Substitutions in a minibinder against a Diaporthales COQ10 START domain protein

A tryptophan on a short helical stretch is the most distinctive residue of this site on the coenzyme Q-binding protein COQ10 START domain-containing protein from Diaporthales. Around it lie valines, prolines and leucines, with a tyrosine and an arginine farther along the surface. All structures and binding changes described here come from calculation, and none has been observed experimentally.

Target sequence: MASTKAANFTTSTPPVPRDCNGSIAPQPIATPTYGPGGSFTIRCSTNISAPPDAVFAVLTDYSRWPEWNRFVRKATVNPDDLPSQGDNTDATTIRKDMRLTFDVHMDPLDPESSPRKEHMFVTTLEPYEAVKGAEGKGWRIAWKSTGYPSLALRSERVQEFVDDGNGNTEYTCWETMYGPLAPVVKWTVGSKLETAFQCWNEDLKKQAEEGVTT

Starting binder, 64 residues: DDDDDDDEDDEAITKAIEKIAKKLKKKSGIDGEDLLDILIRAATKLLRRKLNRDGEEAAAARRR

Here is the predicted structure of the unmutated complex.
């Protein structure tokens, strides 16, 4: 029997279902930094007809997000986190421990919407296997928000890029909100976040699949 | 500080914010992202007031 199929971090909750539209999970899902005990989780998953390395490369090239990403239309890296020595070939790639500012559009279907600036810190970026020692290579990346007092609101978004057994990708994402403002976020913009997560997954899928055919 | 105290403060802040949200929604129909922005500012103000009271209480305790 497969013994590690549900390797969803160290959480006891089930993994995000396959082909899961952007939605609030029935139970919060743990994140690497904050663990269990969240207020709520938004999750989304989709199959992408491209290898995990290709999908991961599309996501981590933040300089090209304005070309495809309706939800987060720009990412700016703190200049102190850029390579200092002329290794600028990696300057457009997200790395662990980077501080980023995202232009987040809570109305992703509106091309004229104004962004919210959200500050992020990349907490996890690593090779990832859904099944210990046997499956093809994949990736995991996570970032947490840093722009709010941690006593008020904490959040972390996690993304997993797993070979589906056919050389394509099961892409899974979730974000868990913690703290006394988390219910407020859910109550005021929960449905917008569900739509935005759906848009993110659709846009990533489209961009990654177009990259393979061209 | 103690986790129990933090949990009680979190509950009090959440309840105060919910009261503000209900009032704003009832009186003016503000909803969505605009309501979130107002509530974030209110919560930040409440947290700042709590920190000031804790500092004043600590100073008063030293004078005793």
């Amino acid at each position: 029997m497969a013994s590690t199929k549900a390797a969803n971090f160290t959480t006891s909750t089930p993994p995000v279902p396959r082909d899961c539209n952007g939605s609030i999970a029935p139970q919060p899902i743990a994140t690497p930094t904050y663990g269990p005990g969240g207020s709520f989780t938004i999750r989304c998953s989709t199959n992408i007809s491209a290898p995990p390395d290709a999908v991961f490369a599309v996501l981590t090239d933040y300089s090209r997000w304005p070309e495809w990403n309706r939800f987060v239309r720009k990412a700016t890296v703190n200049p102190d986190d850029l390579p200092s020595q002329g290794d600028n070939t990696d300057a457009t790639t997200i790395r662990k421990d980077m501080r980023l500012t995202f232009d987040v559009h809570m109305d992703p279907l509106d091309p004229e919407s104004s962004p919210r600036k959200e500050h992020m810190f990349v907490t996890t970026l690593e090779p990832y296997e859904a099944v210990k020692g046997a499956e093809g290579k994949g990736w995991r990346i996570a970032w947490k928000s840093t722009g709010y007092p941690s006593l008020a609101l904490r959040s972390e978004r996690v993304q997993e890029f797993v070979d589906d057994g056919n050389g394509n990708t099961e892409y899974t994402c979730w974000e868990t909100m913690y703290g006394p403002l988390a219910p407020v976020v859910k109550w005021t913009v929960g449905s917008k976040l569900e739509t935005a997560f759906q848009c993110w997954n659709e846009d990533l899928k489209k961009q990654a699949e177009e990259g393979v055919t061209t | 500080d103690d986790d129990d105290d933090d949990d009680e403060d979190d509950e009090a802040i959440t309840k105060a914010i919910e009261k503000i949200a209900k009032k704003l929604k009832k009186k003016s129909g503000i909803d969505g992202e605009d309501l979130l922005d107002i509530l974030i500012r209110a919560a930040t103000k409440l947290l700042r007031r709590k920190l000031n009271r804790d500092g004043e209480e600590a100073a008063a305790a030293r004078r005793r």

The binder starts with its first helix against target P180, V184 and W187, and its second running from target R116 across V185 and T188 to L181 and A152. Each variant is built on the current lead and compared with it. All substitutions are in the binder.

1. L35M/L36K changes neighboring leucines on the second helix: L35 touches target T188, and L36 touches V185, T188 and V189. The pair is predicted to impair binding and is dropped. No reliable pose emerges, so the new contacts are unknown. Putting a charged lysine against valines is a plausible cost, although this variant alone cannot separate the substitutions.

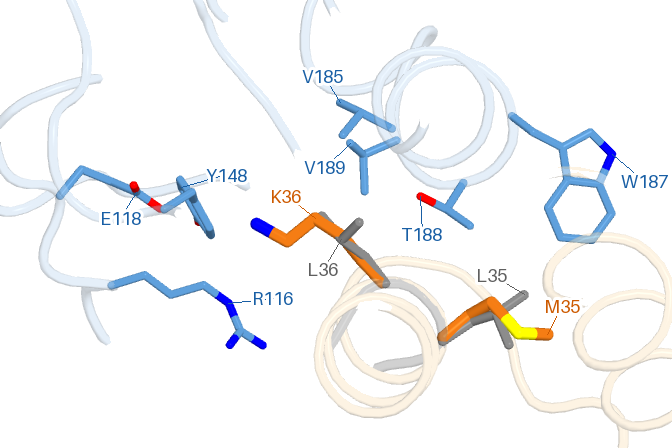
L35M/L36K is shown near target R116, Y148, V185, T188 and V189, with old side chains in gray, new ones in orange and target residues in blue. Each close-up shows one of several predicted models, with close polar atoms joined by dashes; the text counts only contacts that most of the models share.

2. L35Y/L47E replaces the leucine against target T188 and another, farther down the second helix, against A152. Computed binding is about level, and the starting design stays. Y35 reaches target V184 as well as T188, while E47 meets P149 and hydrogen bonds to the S150 backbone. Binder E33 gains a salt bridge to target K192, but the first helix loses its hydrogen bond to P180 and some contact with V184 and W187. Gains and losses may simply cancel.

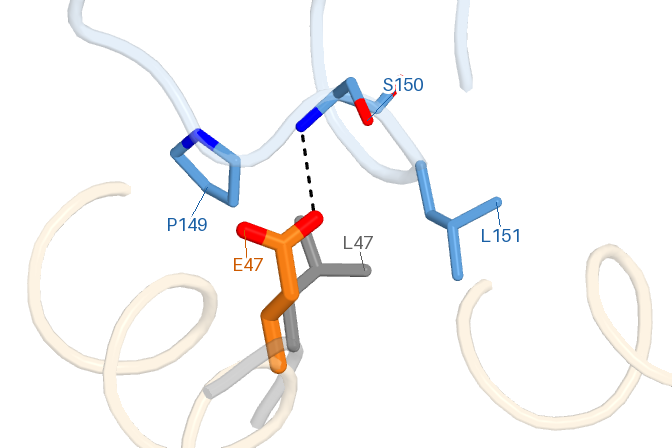
L47E is shown beside target P149, S150 and L151, with the old binder laid onto the new pose.

3. A21P alters a first-helix alanine that rests against target W187. The result is a predicted loss, and the alanine stays. The variant cannot be placed on the target with confidence. Proline lacks a backbone amide hydrogen and tends to kink helices, so it probably distorts the segment facing the tryptophan.

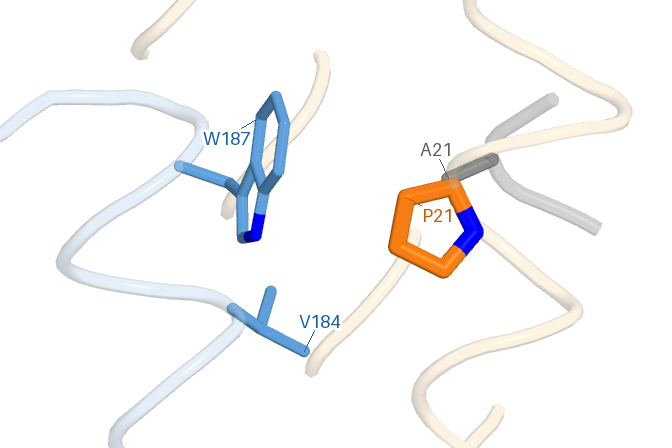
A21P is shown with target V184 and W187.

4. L35M alone revisits the leucine touching target T188. The calculation is essentially indifferent, and leucine is retained. Methionine keeps the same contact, as is reasonable for a nonpolar side chain of similar size. This points to L36K as the likely source of the loss in variant 1.

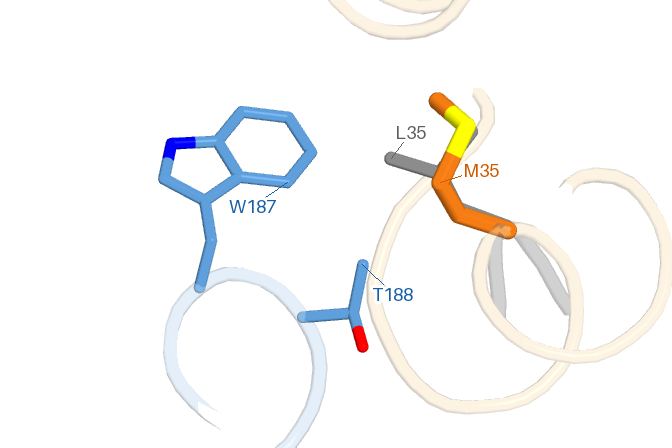
L35M is shown with target W187 and T188.

5. A43G removes a second-helix methyl group that contacts target L181. It brings a large predicted gain and becomes the current lead. G43 only grazes L181, but binder L36 and I40 now reach V184, and L47 reaches P180. Binder I17 and A21 lose their contacts with V184 and W187, respectively. Glycine usually destabilizes a helix, yet here the missing methyl may let the second helix settle closer to the target.

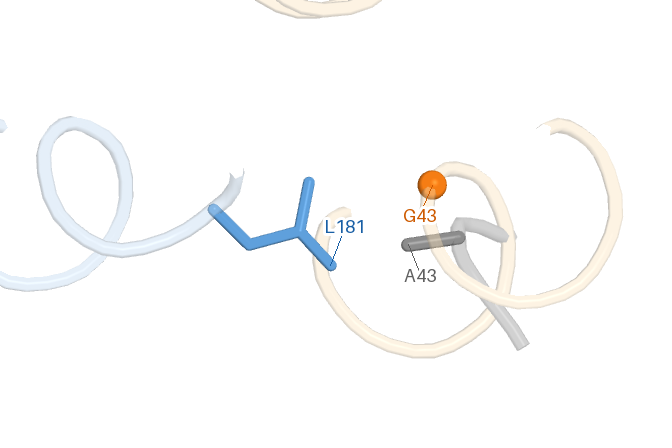
A43G is shown next to target L181.

6. E18R/L35F swaps a first-helix glutamate lying against target W187 and the leucine at T188. Computed binding goes down sharply, so neither is kept. R18 still touches W187, but F35 has no persistent target contact. The hydrogen bond from binder T14 to P180, the salt bridge from E33 to R116 and the contact of L36 with T188 also disappear. Both helices seem to be disturbed, and the blame cannot be assigned to either substitution alone.

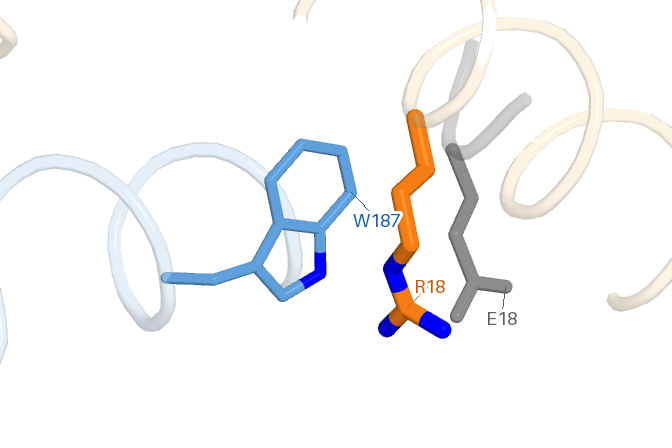
E18R is shown beside target W187.

7. L36F enlarges the leucine that now touches target V184, V185, T188 and V189. It is predicted to improve binding and joins A43G in the current lead. F36 keeps V185 and T188, gives up V184 and V189, and reaches R116 and Y148. The broad ring probably fills this space better, and tyrosine and arginine are both suitable neighbors for an aromatic group.

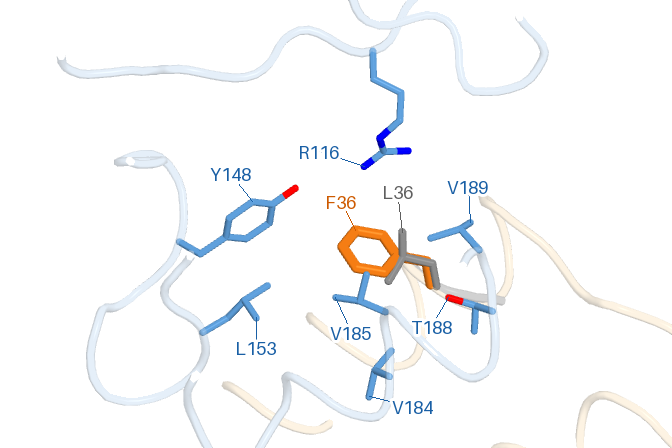
L36F is shown among target R116, Y148, V184, V185, T188 and V189.

8. G43V puts a branched side chain where glycine just brushes target L181. It is strongly disfavored by the calculation, and glycine stays. There is no trustworthy pose to inspect. Since even alanine does worse than glycine, valine is probably too bulky for this close approach.

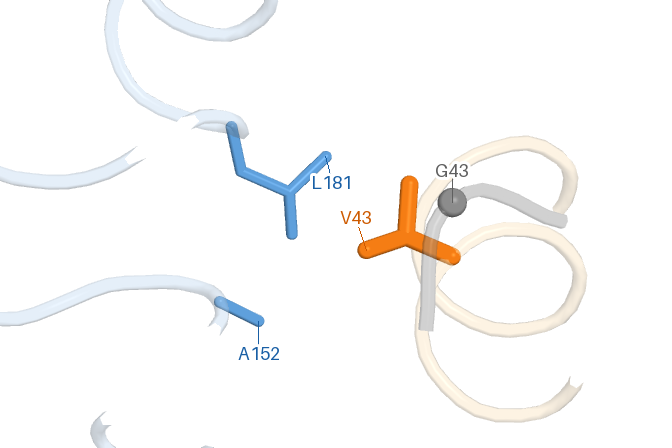
G43V is shown with target A152 and L181.

9. G43Y places an aromatic ring at that same point of slight contact with target L181. The predicted loss is large, leaving the current lead unchanged. Y43 does touch A152 and L181, and binder D31 gains a salt bridge to K192. However, binder D10 loses P180, T14 loses W187 and F36 loses R116. The ring likely props the binder away from its other partners, so added local contact comes at a wider cost.

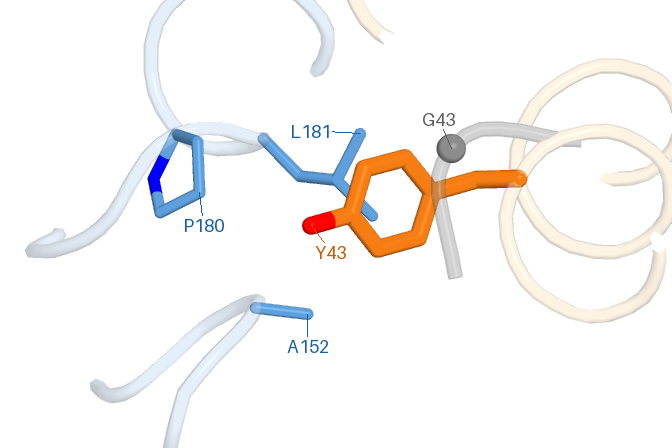
G43Y is shown with target A152, P180 and L181.

10. F36T exchanges the ring touching target R116, Y148, V185 and T188 for a small polar side chain. This is predicted to diminish binding greatly and is discarded. T36 hydrogen bonds to T188 but loses the ring's packing. That bond apparently cannot make up for the vacated space, consistent with the predicted order of phenylalanine, then leucine, then threonine.

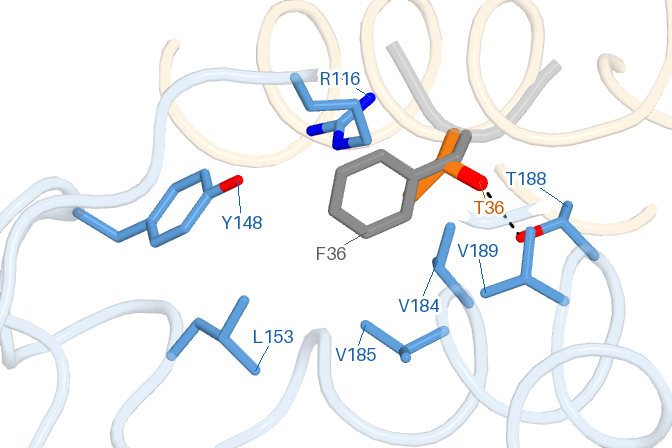
F36T is shown among target R116, Y148, V185 and T188.

11. T44I/L47I changes a threonine that only skims target P149, A152 and L181, and a leucine touching A152, P180 and L181. Computed binding goes up, and both substitutions enter the current lead. I44 sits against P149, and I47 against L151 and A152. On the first helix, I13 gains contact with P180 and A21 returns to W187. The isoleucines may fit this nonpolar target loop better, though their separate contributions are unknown.

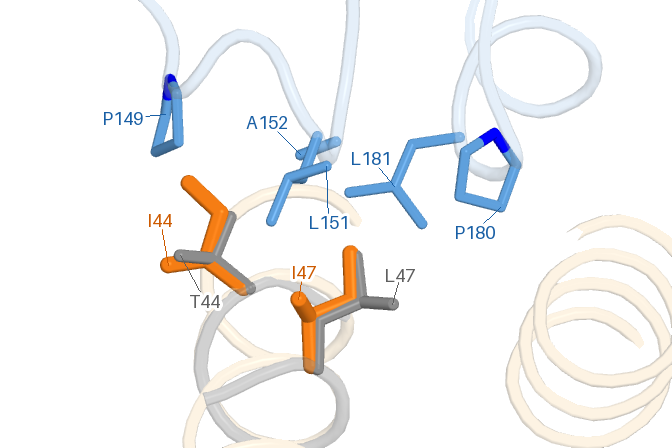
T44I/L47I is shown with target P149, L151, A152, P180 and L181.

12. T14A trims a first-helix threonine that hydrogen bonds to the backbone of target P180 and touches P183 and W187. The calculation disfavors it, so threonine remains. A14 retains only P183, while binder I47 shifts from L151 toward P180. Threonine probably suits the spot because it offers both a hydroxyl for the backbone and nonpolar surface for the nearby rings.

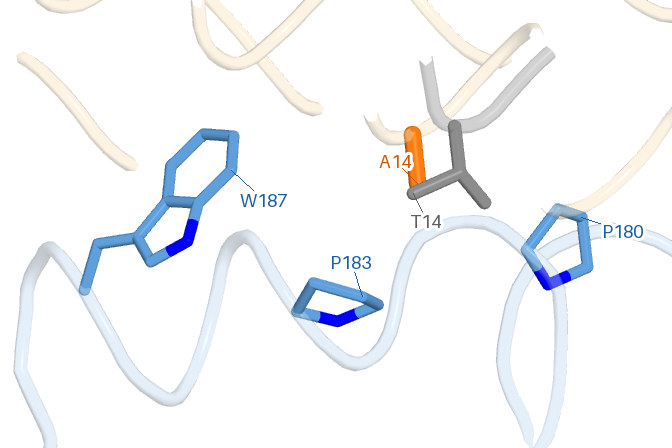
T14A is shown with target P180, P183 and W187.

13. E33L replaces a second-helix glutamate that touches target M106, forms a salt bridge with R116 and lies near the like-charged D107. Predicted binding hardly moves, and the substitution is not adopted. L33 touches M106, R116 and V189. Extra nonpolar contact and relief from charge repulsion may offset the lost salt bridge.

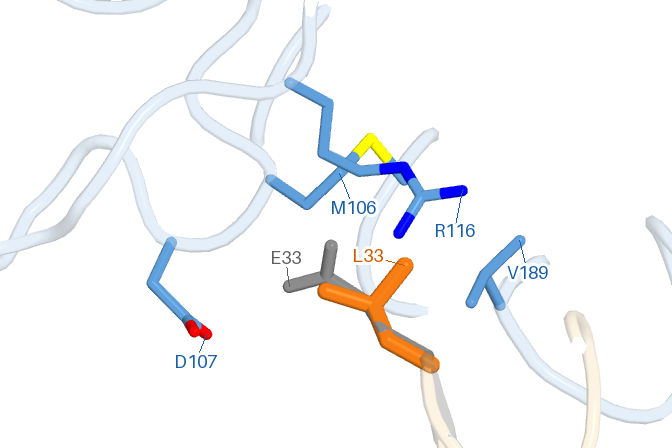
E33L is shown with target M106, D107, R116 and V189.

14. K25I alters a first-helix lysine that touched target W187 in the starting design but has no lasting contact in the current lead. The outcome is a computed tie, and lysine stays. I25 does not engage the target either, which probably explains the indifference. A salt bridge appears between binder D31 and target K192 without evident benefit.

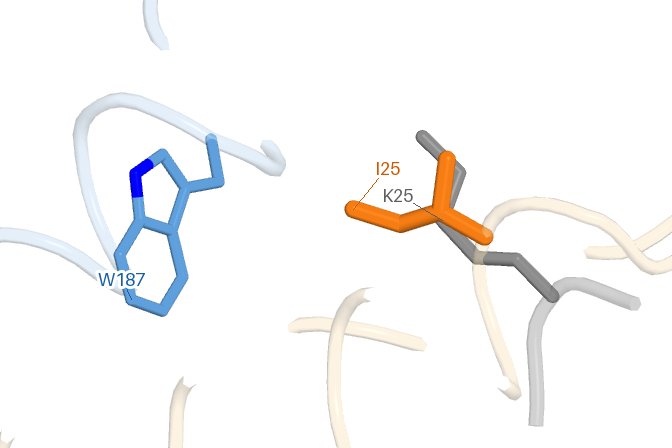
K25I is shown with target W187.

15. D4E/I30L makes conservative changes early in the first helix and in the connecting loop, where neither residue is in regular contact with the target. No appreciable change in binding is predicted, and the current lead stands. E4 and L30 also stay clear of the interface, so there is likely little for them to affect.

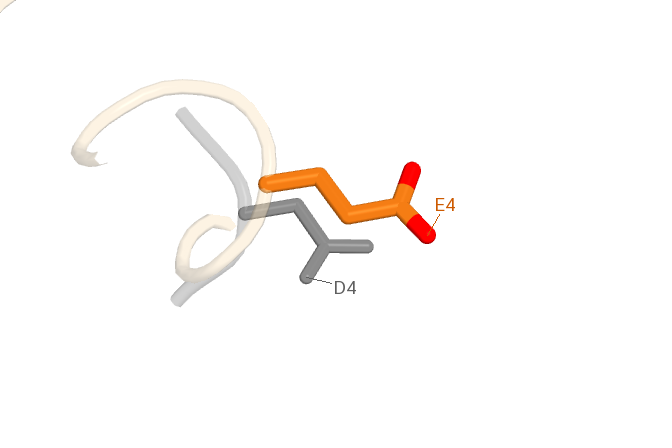
D4E is shown with no target residue close enough to be drawn.

16. E18I puts a branched nonpolar residue in place of the glutamate against target W187. It is predicted to impair binding and is not carried forward. I18 still touches W187, so the contacts do not explain the loss.

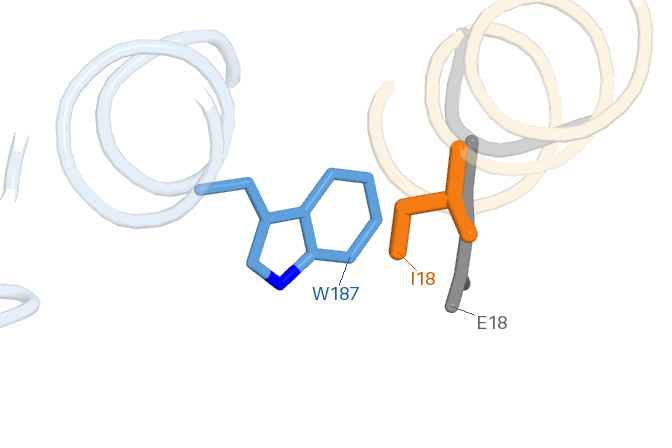
E18I is shown beside target W187.

The best design overall is the one from variant 11, carrying L36F/A43G/T44I/L47I. It has a large predicted gain over the start and a confidently modelled interface.

Final binder: DDDDDDDEDDEAITKAIEKIAKKLKKKSGIDGEDLFDILIRAGIKLIRRKLNRDGEEAAAARRR

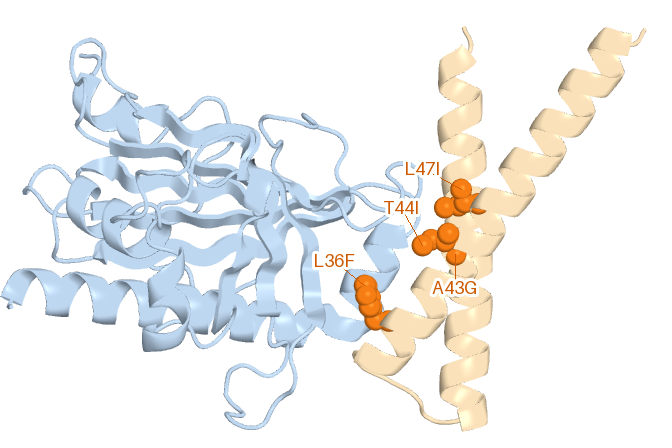
The whole final complex is shown with the target in pale blue, the binder in pale orange and the side chains that differ from the start as orange spheres.

The predictions favor a mostly nonpolar second helix shaped closely to this target. Among the residues tried, they prefer phenylalanine at binder position 36, against target R116, Y148, V185 and T188, and glycine at 43, opposite L181. Isoleucines at 44 and 47 are favored as a pair along the P149 to A152 loop. Binder L39 and I40 against V184, and D37 paired with R116, also form part of the modelled interface but were never varied. On the first helix, the calculation favors T14 with its hydrogen bond to P180, and retaining E18 and A21 beside W187. Position 33 accepts glutamate or leucine and position 35 leucine or methionine, while the changes at 4, 25 and 30 make little difference. The predictions argue against bulk at 43, a small polar or positively charged residue at 36, proline at 21, alanine at 14, isoleucine at 18 and the E18R/L35F combination.